Tuning a minibinder against a DUF3907 family protein

The starting design is a 76-residue minibinder that rests its first and fourth helices, and one loop, against a DUF3907 family protein from Scopulibacillus. Structure-based prediction is the source of every pose and binding effect here; nothing was measured.

Target sequence: MDTPHDKRVDGVKRILQHVSSVLENYLEETTVSMLIEEKNDVEKKDYQAVLSSIRRLSVHVEDSIDLCDRLSRSAYLSEAAKNKAFKKLYVHCVEAFYNPKNDAWKENSRASYSNKMGIEFNRPVGGSLIELMKTISPDFDKLREELEIYEHQF

Starting design: SRLTLRERLRQALRDVNIRDPEFRRRIERYLDRHDDDDDDDEETIRFLRSEYESGNSSVNSDVEDILLVLEIQDEI

Predicted structure:
């Protein structure tokens, strides 16, 4: 009973679980004051916006893990419903990472060519934020590869 | 979209193979009874909640699958 969709759900879930762990640990350990100490020529409100966007992404990742779990339990869904679920995963994770609603960063479309992180901050932030995004960017690149086929489905 | 929850439920059933045969019969009867002019989202919520609260494990699983499909249909 293992279908290609079941294997994709498992793979996507594993990646999301890693991302969720990384994001939660970062948010638990990092304050605006620490970011200001790292680099004080970025305004407090800009750091607050970045952390808010990271927090929002973490929620999207957790909701997507829940969707993966529900899909794994749902043996009797049509192929059309499964395809729509994968589109929802793409939108909630991949688009949320590359195009956050608060505009705290933007997609760096040249990251795959230069081995840089997949996003570009709007302000010249310090190293801990850079390292965070470098850590999770490969995960989102892989999620995009797995899910982009569903981007344009109805 | 301005579809009622009842119409969305009807569409969702195309994507869920209901496991419990008596639940399938009850939900089909519910959908067949209602005139389109009298659609009430609250009545549909009450129907699904009632089935979930009174159902066995197979009905509960079927309701969860229906709710999942309704959620993934709800694209904004």
């Amino acid at each position: 009973m293992d279908t290609p969709h079941d294997k994709r759900v498992d793979g996507v879930k594993r990646i999301l679980q890693h991302v969720s762990s990384v994001l939660e640990n970062y948010l638990e350990e990092t304050t605006v004051s620490m970011l200001i100490e790292e680099k004080n020529d970025v305004e407090k409100k800009d750091y607050q916006a970045v952390l808010s966007s990271i927090r929002r992404l973490s929620v999207h990742v957790e909701d997507s893990i829940d969707l993966c779990d529900r899909l794994s339990r749902s043996a009797y869904l049509s192929e059309a419903a499964k395809n729509k679920a994968f589109k929802k995963l793409y939108v909630h994770c991949v688009e949320a990472f590359y195009n956050p609603k608060n505009d705290a960063w933007k997609e760096n479309s040249r990251a795959s060519y230069s081995n840089k992180m997949g996003i570009e901050f709007n302000r010249p932030v310090g190293g801990s934020l850079i390292e965070l995004m470098k850590t999770i960017s490969p995960d989102f690149d892989k999620l995009r590869e797995e899910l982009e086929i569903y981007e344009h489905q109805f | 979209s301005r579809l009622t929850l009842r119409e969305r439920l009807r569409q969702a059933l195309r994507d869920v193979n209901i496991r419990d045969p008596e639940f399938r019969r009850r939900i089909e009867r519910y959908l067949d009874r209602h005139d389109d002019d009298d659609d009430d989202d609250e009545e549909t919520i009450r129907f699904l909640r009632s089935e979930y609260e009174s159902g066995n494990s197979s009905v509960n699983s079927d309701v969860e699958d229906i709710l999942l499909v309704l959620e993934i249909q709800d694209e904004i």

The site is an exposed target loop, S74 to S78, and the helices flanking it. Binder D15 and N17 form backbone hydrogen bonds with target S78 and Y76, and binder R19 leans on Y76. From helix 4, D65 hydrogen-bonds to target S74, L68 lies against target R70 and L71, E71 makes a salt bridge with R70, and I72 covers target K84 and A85.

Each mutant is built from and compared with the working design, the best so far. Changed residues always belong to the binder.

Q: Binder D15 bonds to target S78 and touches A81, V69 grazes target L77 and A81, and I72 covers target K84 and A85. What do D15V, V69A and I72F do?

A: They are predicted to weaken binding, and the mutant has no reliable pose. Valine cannot make aspartate's side-chain hydrogen bond, and phenylalanine may crowd the target helix, but the effects cannot be separated.

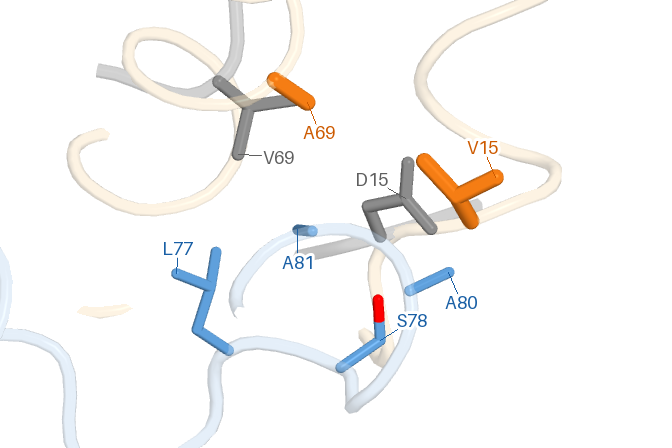
D15V and V69A near target L77, S78, A80 and A81, with old side chains gray, new ones orange and target residues blue. Each close-up shows one of several predicted models, with close polar atoms joined by dashes; the discussion ignores those that don't recur across predictions.

Q: Binder S58 in helix 4 and I76 at the chain's end make no lasting contact with the target. How do S58L and I76L fare?

A: Predicted binding is essentially unchanged. Neither leucine settles against the target, so the working design stays.

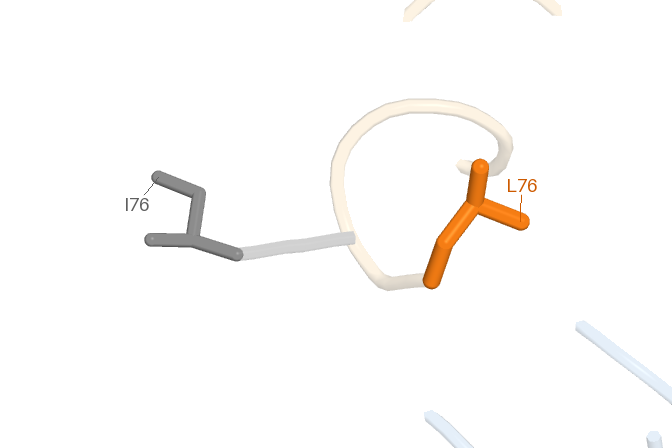
I76L, with the old binder overlaid on the new pose and no target residue close enough to draw.

Q: Binder L67 brushes target R70, while L68 lies against target R70 and L71. What follows from L67V and L68T?

A: The pair is expected to reduce affinity, and the complex cannot be placed with confidence. Both replacements are shorter and less suited to a helix, and threonine may cover the nonpolar patch poorly.

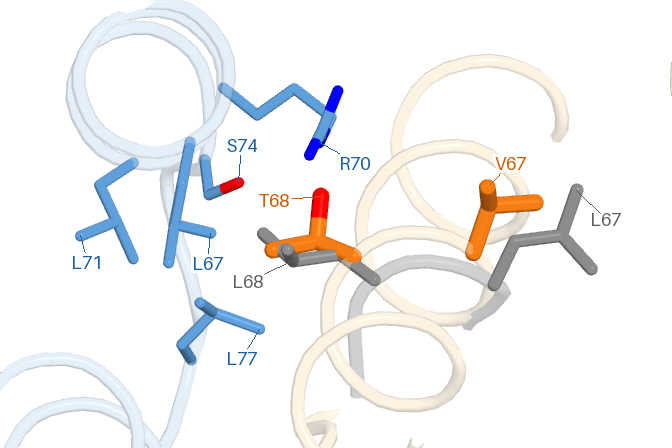
L68T and L67V near target L67, R70, L71, S74 and L77.

Q: Binder D62 in helix 4 and D74 in the tail have no consistent target partner. What about D62L and D74A?

A: The result is a large predicted gain, and this becomes the working design. L62 now rests against target Y76, as does binder S61, while A74 stays free. Binder D15 gains a salt bridge with target K84 while losing some packing with S78, and binder D65 moves its hydrogen bond from target S74 to the A75 backbone. Leucine plausibly suits the aromatic ring better than a charged group does, though D74A may contribute.

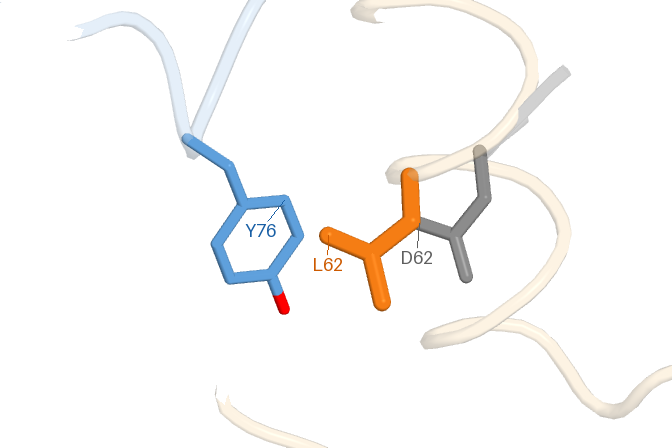
D62L beside target Y76.

Q: Binder D15 bonds to target S78, touches A81 and pairs with K84, and S58 skims target Y76. How do D15Y and S58W compare?

A: No clear change in affinity is expected, and neither is kept. Y15 retains the backbone bonds to S78 and lies across target A80, A81 and K84, perhaps offsetting the lost salt bridge and side-chain hydrogen bond. W58 still only skims Y76, and binder L68 and E71 lose contacts with target L71 and K88, respectively.

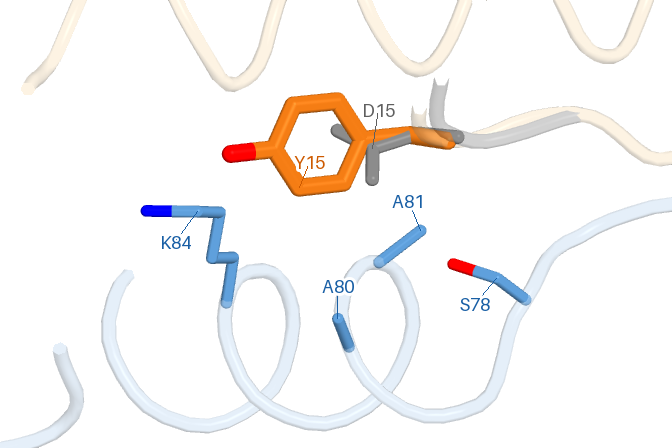
D15Y among target S78, A80, A81 and K84.

Q: Binder N17 shares a backbone bond with target Y76, S58 skims that residue, and E71 forms salt bridges with target R70 and K88. What comes of N17F, S58L and E71D?

A: Together they are predicted to strengthen binding, and all are carried forward. F17 keeps the backbone bond, and L58 sits against Y76. D71 retains the R70 bridge and a backbone bond to K88, but not the K88 bridge. Better cover for Y76 is a possible reason, although S58L found no contact before L62 was present and no change is isolated here.

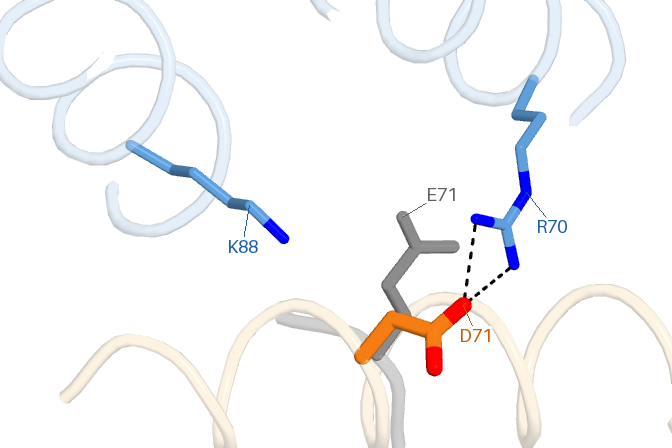
E71D with target R70 and K88.

Q: Binder D65 nestles against target S74, Y76 and L77 and bonds to the A75 and Y76 backbone, while L68 meets target R70 and L71. What happens with D65Y and L68Y?

A: A large loss is predicted, with no dependable pose. Two bulky rings probably overfill this close-fitting stretch, and tyrosine is unlikely to reproduce aspartate's bonds to the loop.

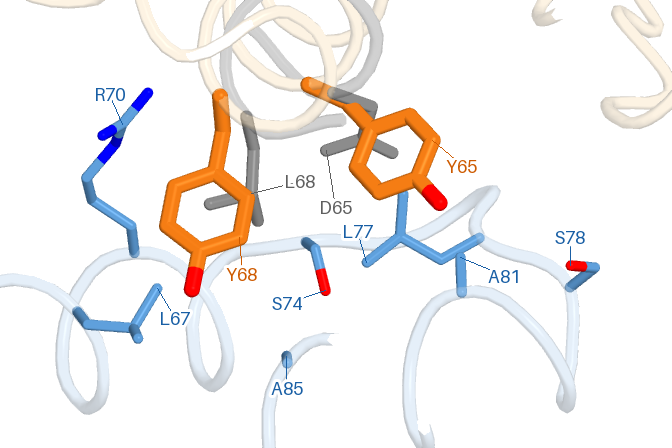
D65Y and L68Y overlaid on the earlier pose, near target R70, S74, L77 and their neighbors.

Q: Binder S61 lightly touches target A75 and Y76, and Q73 has no stable contact. What do S61A and Q73L bring?

A: They are expected to enhance affinity and join the working design. A61 and binder V16 now lie against Y76, and L73 just reaches target K84. Binder D15 swaps its side-chain bond to target S78 for another through its backbone. Alanine may fit the ring better than serine, and both replacements favor a helix, so the credit could be shared.

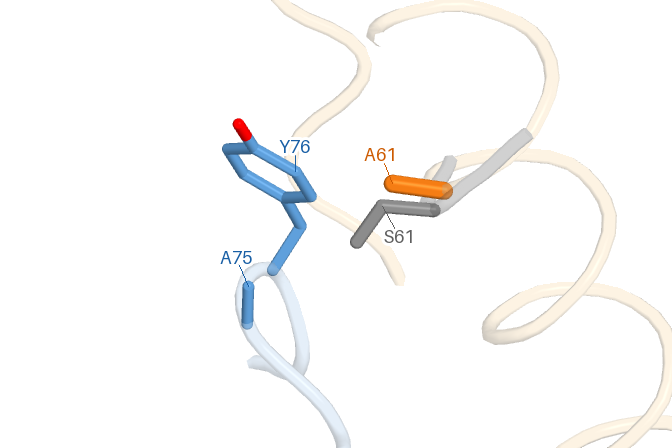
S61A next to target A75 and Y76.

Q: Binder L3 and L13 have no regular target contact, and I76 now rests on target V91. How do L3M, L13F and I76L turn out?

A: This mutant is predicted to weaken binding greatly. M3 and F13 remain off the target, L76 shifts to target K88, and binder D15 loses its packing with target A81. The contacts hardly explain so large a loss, but the bigger F13 might disturb helix 1.

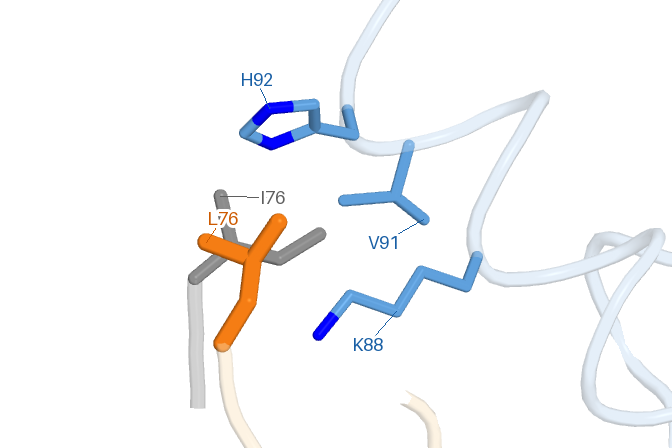
I76L near target K88, V91 and H92.

Q: Binder R19 leans on target Y76, and E75 grazes target K88. What is the effect of R19E and E75D?

A: Predicted affinity holds about level, and the working design stands. E19 still leans on Y76, suggesting that this contact does not depend on charge. D75 adds a salt bridge with K88 and a hydrogen bond to target H92, but such exposed bonds may offer little over contact with water.

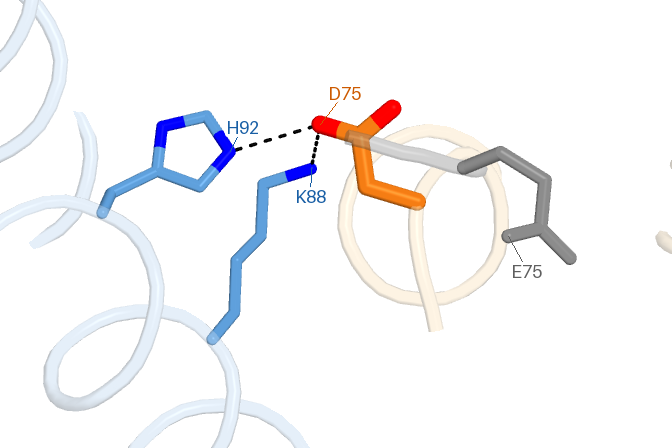
E75D with target K88 and H92.

Q: Binder I45 in helix 3 is off the interface, and I76 touches target V91. What do I45R and I76L yield?

A: Neither gain nor loss is predicted, so both are dropped. R45 finds no partner, while L76 trades V91 for target K84, K87, K88 and F154. A longer list of contacts need not mean a better design.

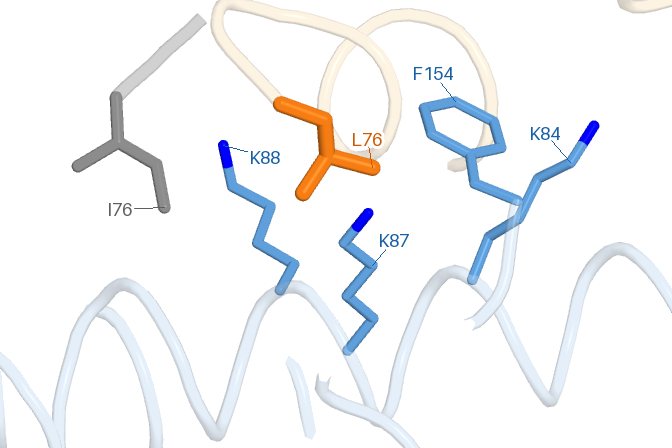
I76L near target K84, K87, K88 and F154, with the old binder overlaid on the new pose.

Q: Neither binder L9 in helix 1 nor D38 in a loop holds a contact with the target. How do L9N and D38P fare?

A: They are expected to reduce affinity sharply, and no trustworthy pose emerges. The cause may lie in the binder's fold, since asparagine could disrupt nonpolar packing and proline restricts the backbone.

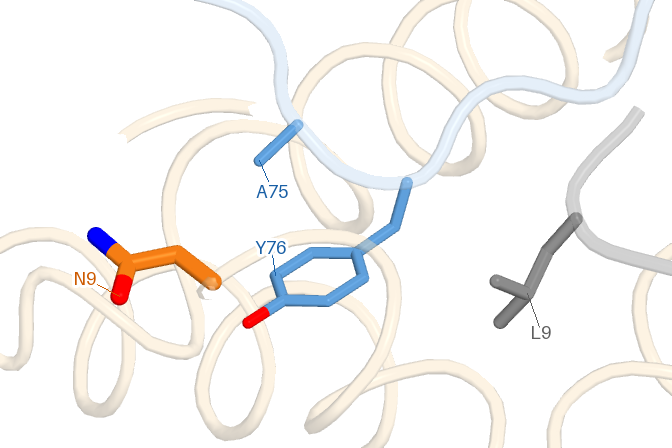
L9N overlaid on the earlier pose, with target A75 and Y76.

Q: Binder A74 bonds through its backbone to target K88, and I76 touches target V91. What about A74I and I76L?

A: The predicted loss is large. Both positions lose their hold on the target. Since I76L has been tolerated in other mutants, the branched I74 is the likelier cause, perhaps by altering the tail's path.

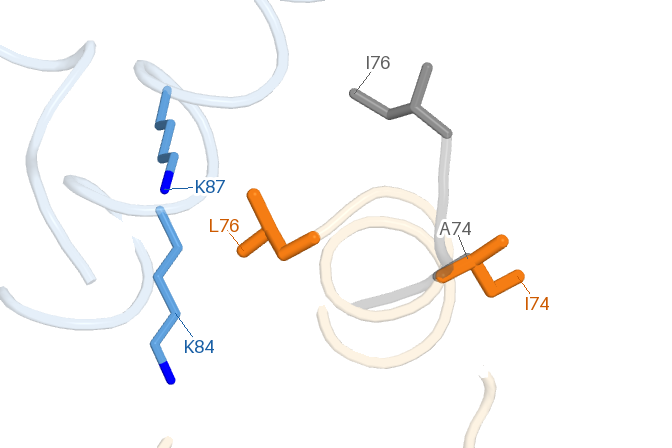
I76L and A74I near target K84 and K87, with the old binder overlaid on the new pose.

Q: Binder E7 in helix 1 and Y52 in helix 3 lie outside the interface. What follows from E7Q and Y52R?

A: Binding is predicted to stay much the same. Neither new side chain engages the target, and neither is adopted.

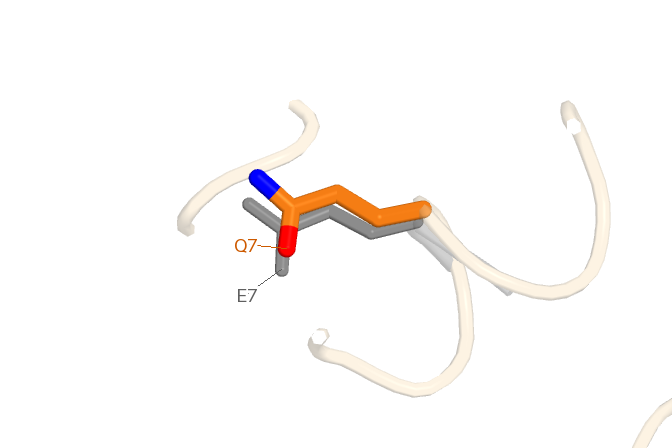
E7Q, with no target residue near enough to show.

Q: Binder D15 contacts target S78, A81 and K84, and I72 covers target K84 and A85. What do D15Y and I72D do?

A: A steep drop in affinity is expected, and the pose becomes uncertain. D15Y was tolerated earlier, which points to I72D. Despite the nearby lysine, this spot probably needs nonpolar cover for A85 and the hydrocarbon stem of K84.

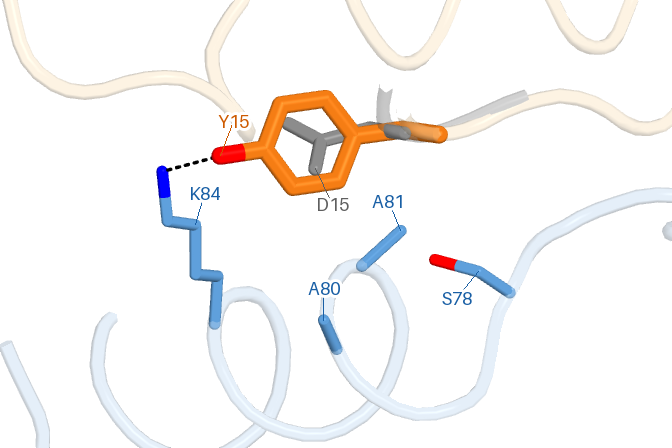
D15Y beside target S78, A80, A81 and K84.

Q: Binder R19 leans on target Y76, and I76 on target V91. How does pairing R19E with I76L work out?

A: The prediction shows no real difference in binding, so the working design remains. E19 keeps the Y76 contact and L76 moves to target K87 and K88, suggesting that the last residue has several comparable resting places.

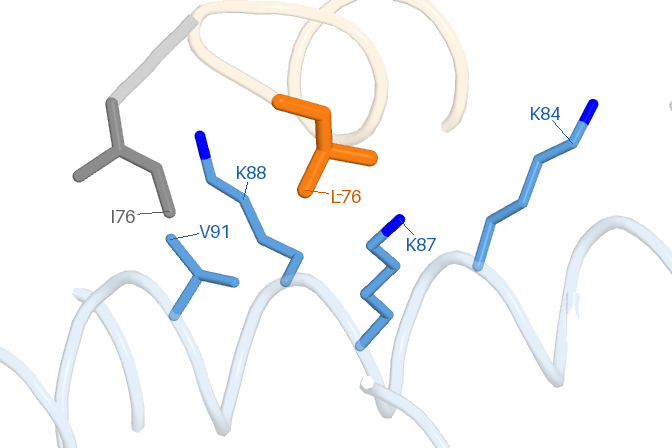
I76L near target K84, K87, K88 and V91, with the old binder overlaid on the new pose.

Q: Binder D71 forms a salt bridge with target R70, and both D71 and A74 bond through their backbones to target K88. What comes of D71S and A74K?

A: These changes are predicted to weaken binding. S71 keeps its backbone bond but loses the bridge, and K74 lets go of K88, although binder I76 gains contact with target K84. Removing a negative charge and adding a positive one probably suits this basic surface poorly.

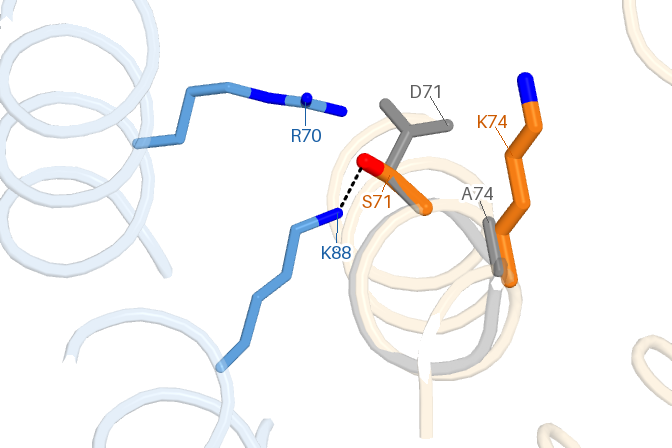
D71S and A74K near target R70 and K88.

Q: Binder L3 is off the interface, and R19 leans on target Y76. What is the outcome of L3M and R19E?

A: Expected affinity is about the same, and neither is kept. M3 stays free, E19 still meets Y76, and binder L67 gains a backbone bond to target R70. Tolerance of L3M here makes L13F the main suspect in the earlier loss involving both.

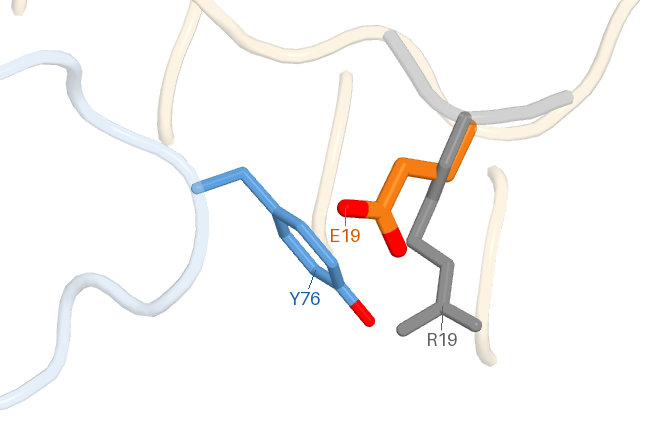
R19E beside target Y76.

The best design overall carries N17F, S58L, S61A, D62L, E71D, Q73L and D74A. It has a confidently modelled interface and a large predicted gain over the start.

Final design: SRLTLRERLRQALRDVFIRDPEFRRRIERYLDRHDDDDDDDEETIRFLRSEYESGNSLVNALVEDILLVLDILAEI

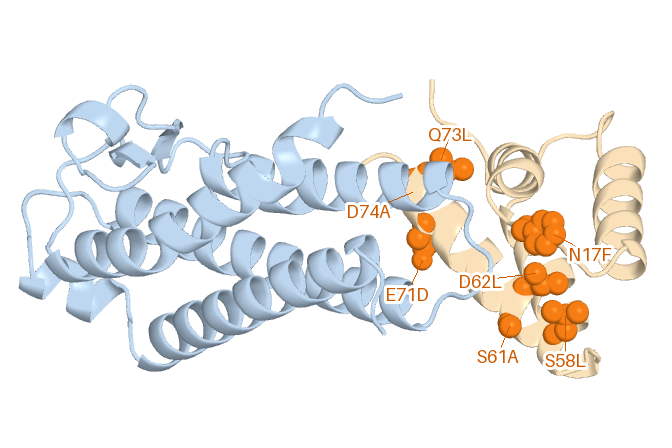
The final complex, with the target pale blue, the binder pale orange and side chains that differ from the start as orange spheres.

The predictions favor a binder that surrounds target Y76 with nonpolar side chains, here V16, L58, A61 and L62, while binder positions 15 and 17 make backbone bonds to the target loop. Along helix 4, they favor aspartate at 65 for that loop's backbone, leucine at 68 against target R70 and L71, an acid at 71 for R70, and isoleucine at 72 over target K84 and A85. A small residue at 74 appears to help the tail reach target K88. Binder positions 19 and 76 look more permissive.

Because changes came in groups, the cautions are inferences. The predictions argue against bulky rings at binder positions 65 and 68, a polar residue at 68, an acid at 72, a large side chain at 74 and added positive charge facing the target's basic surface. They also favor preserving binder L9 and L13, which may support the fold without gripping the target.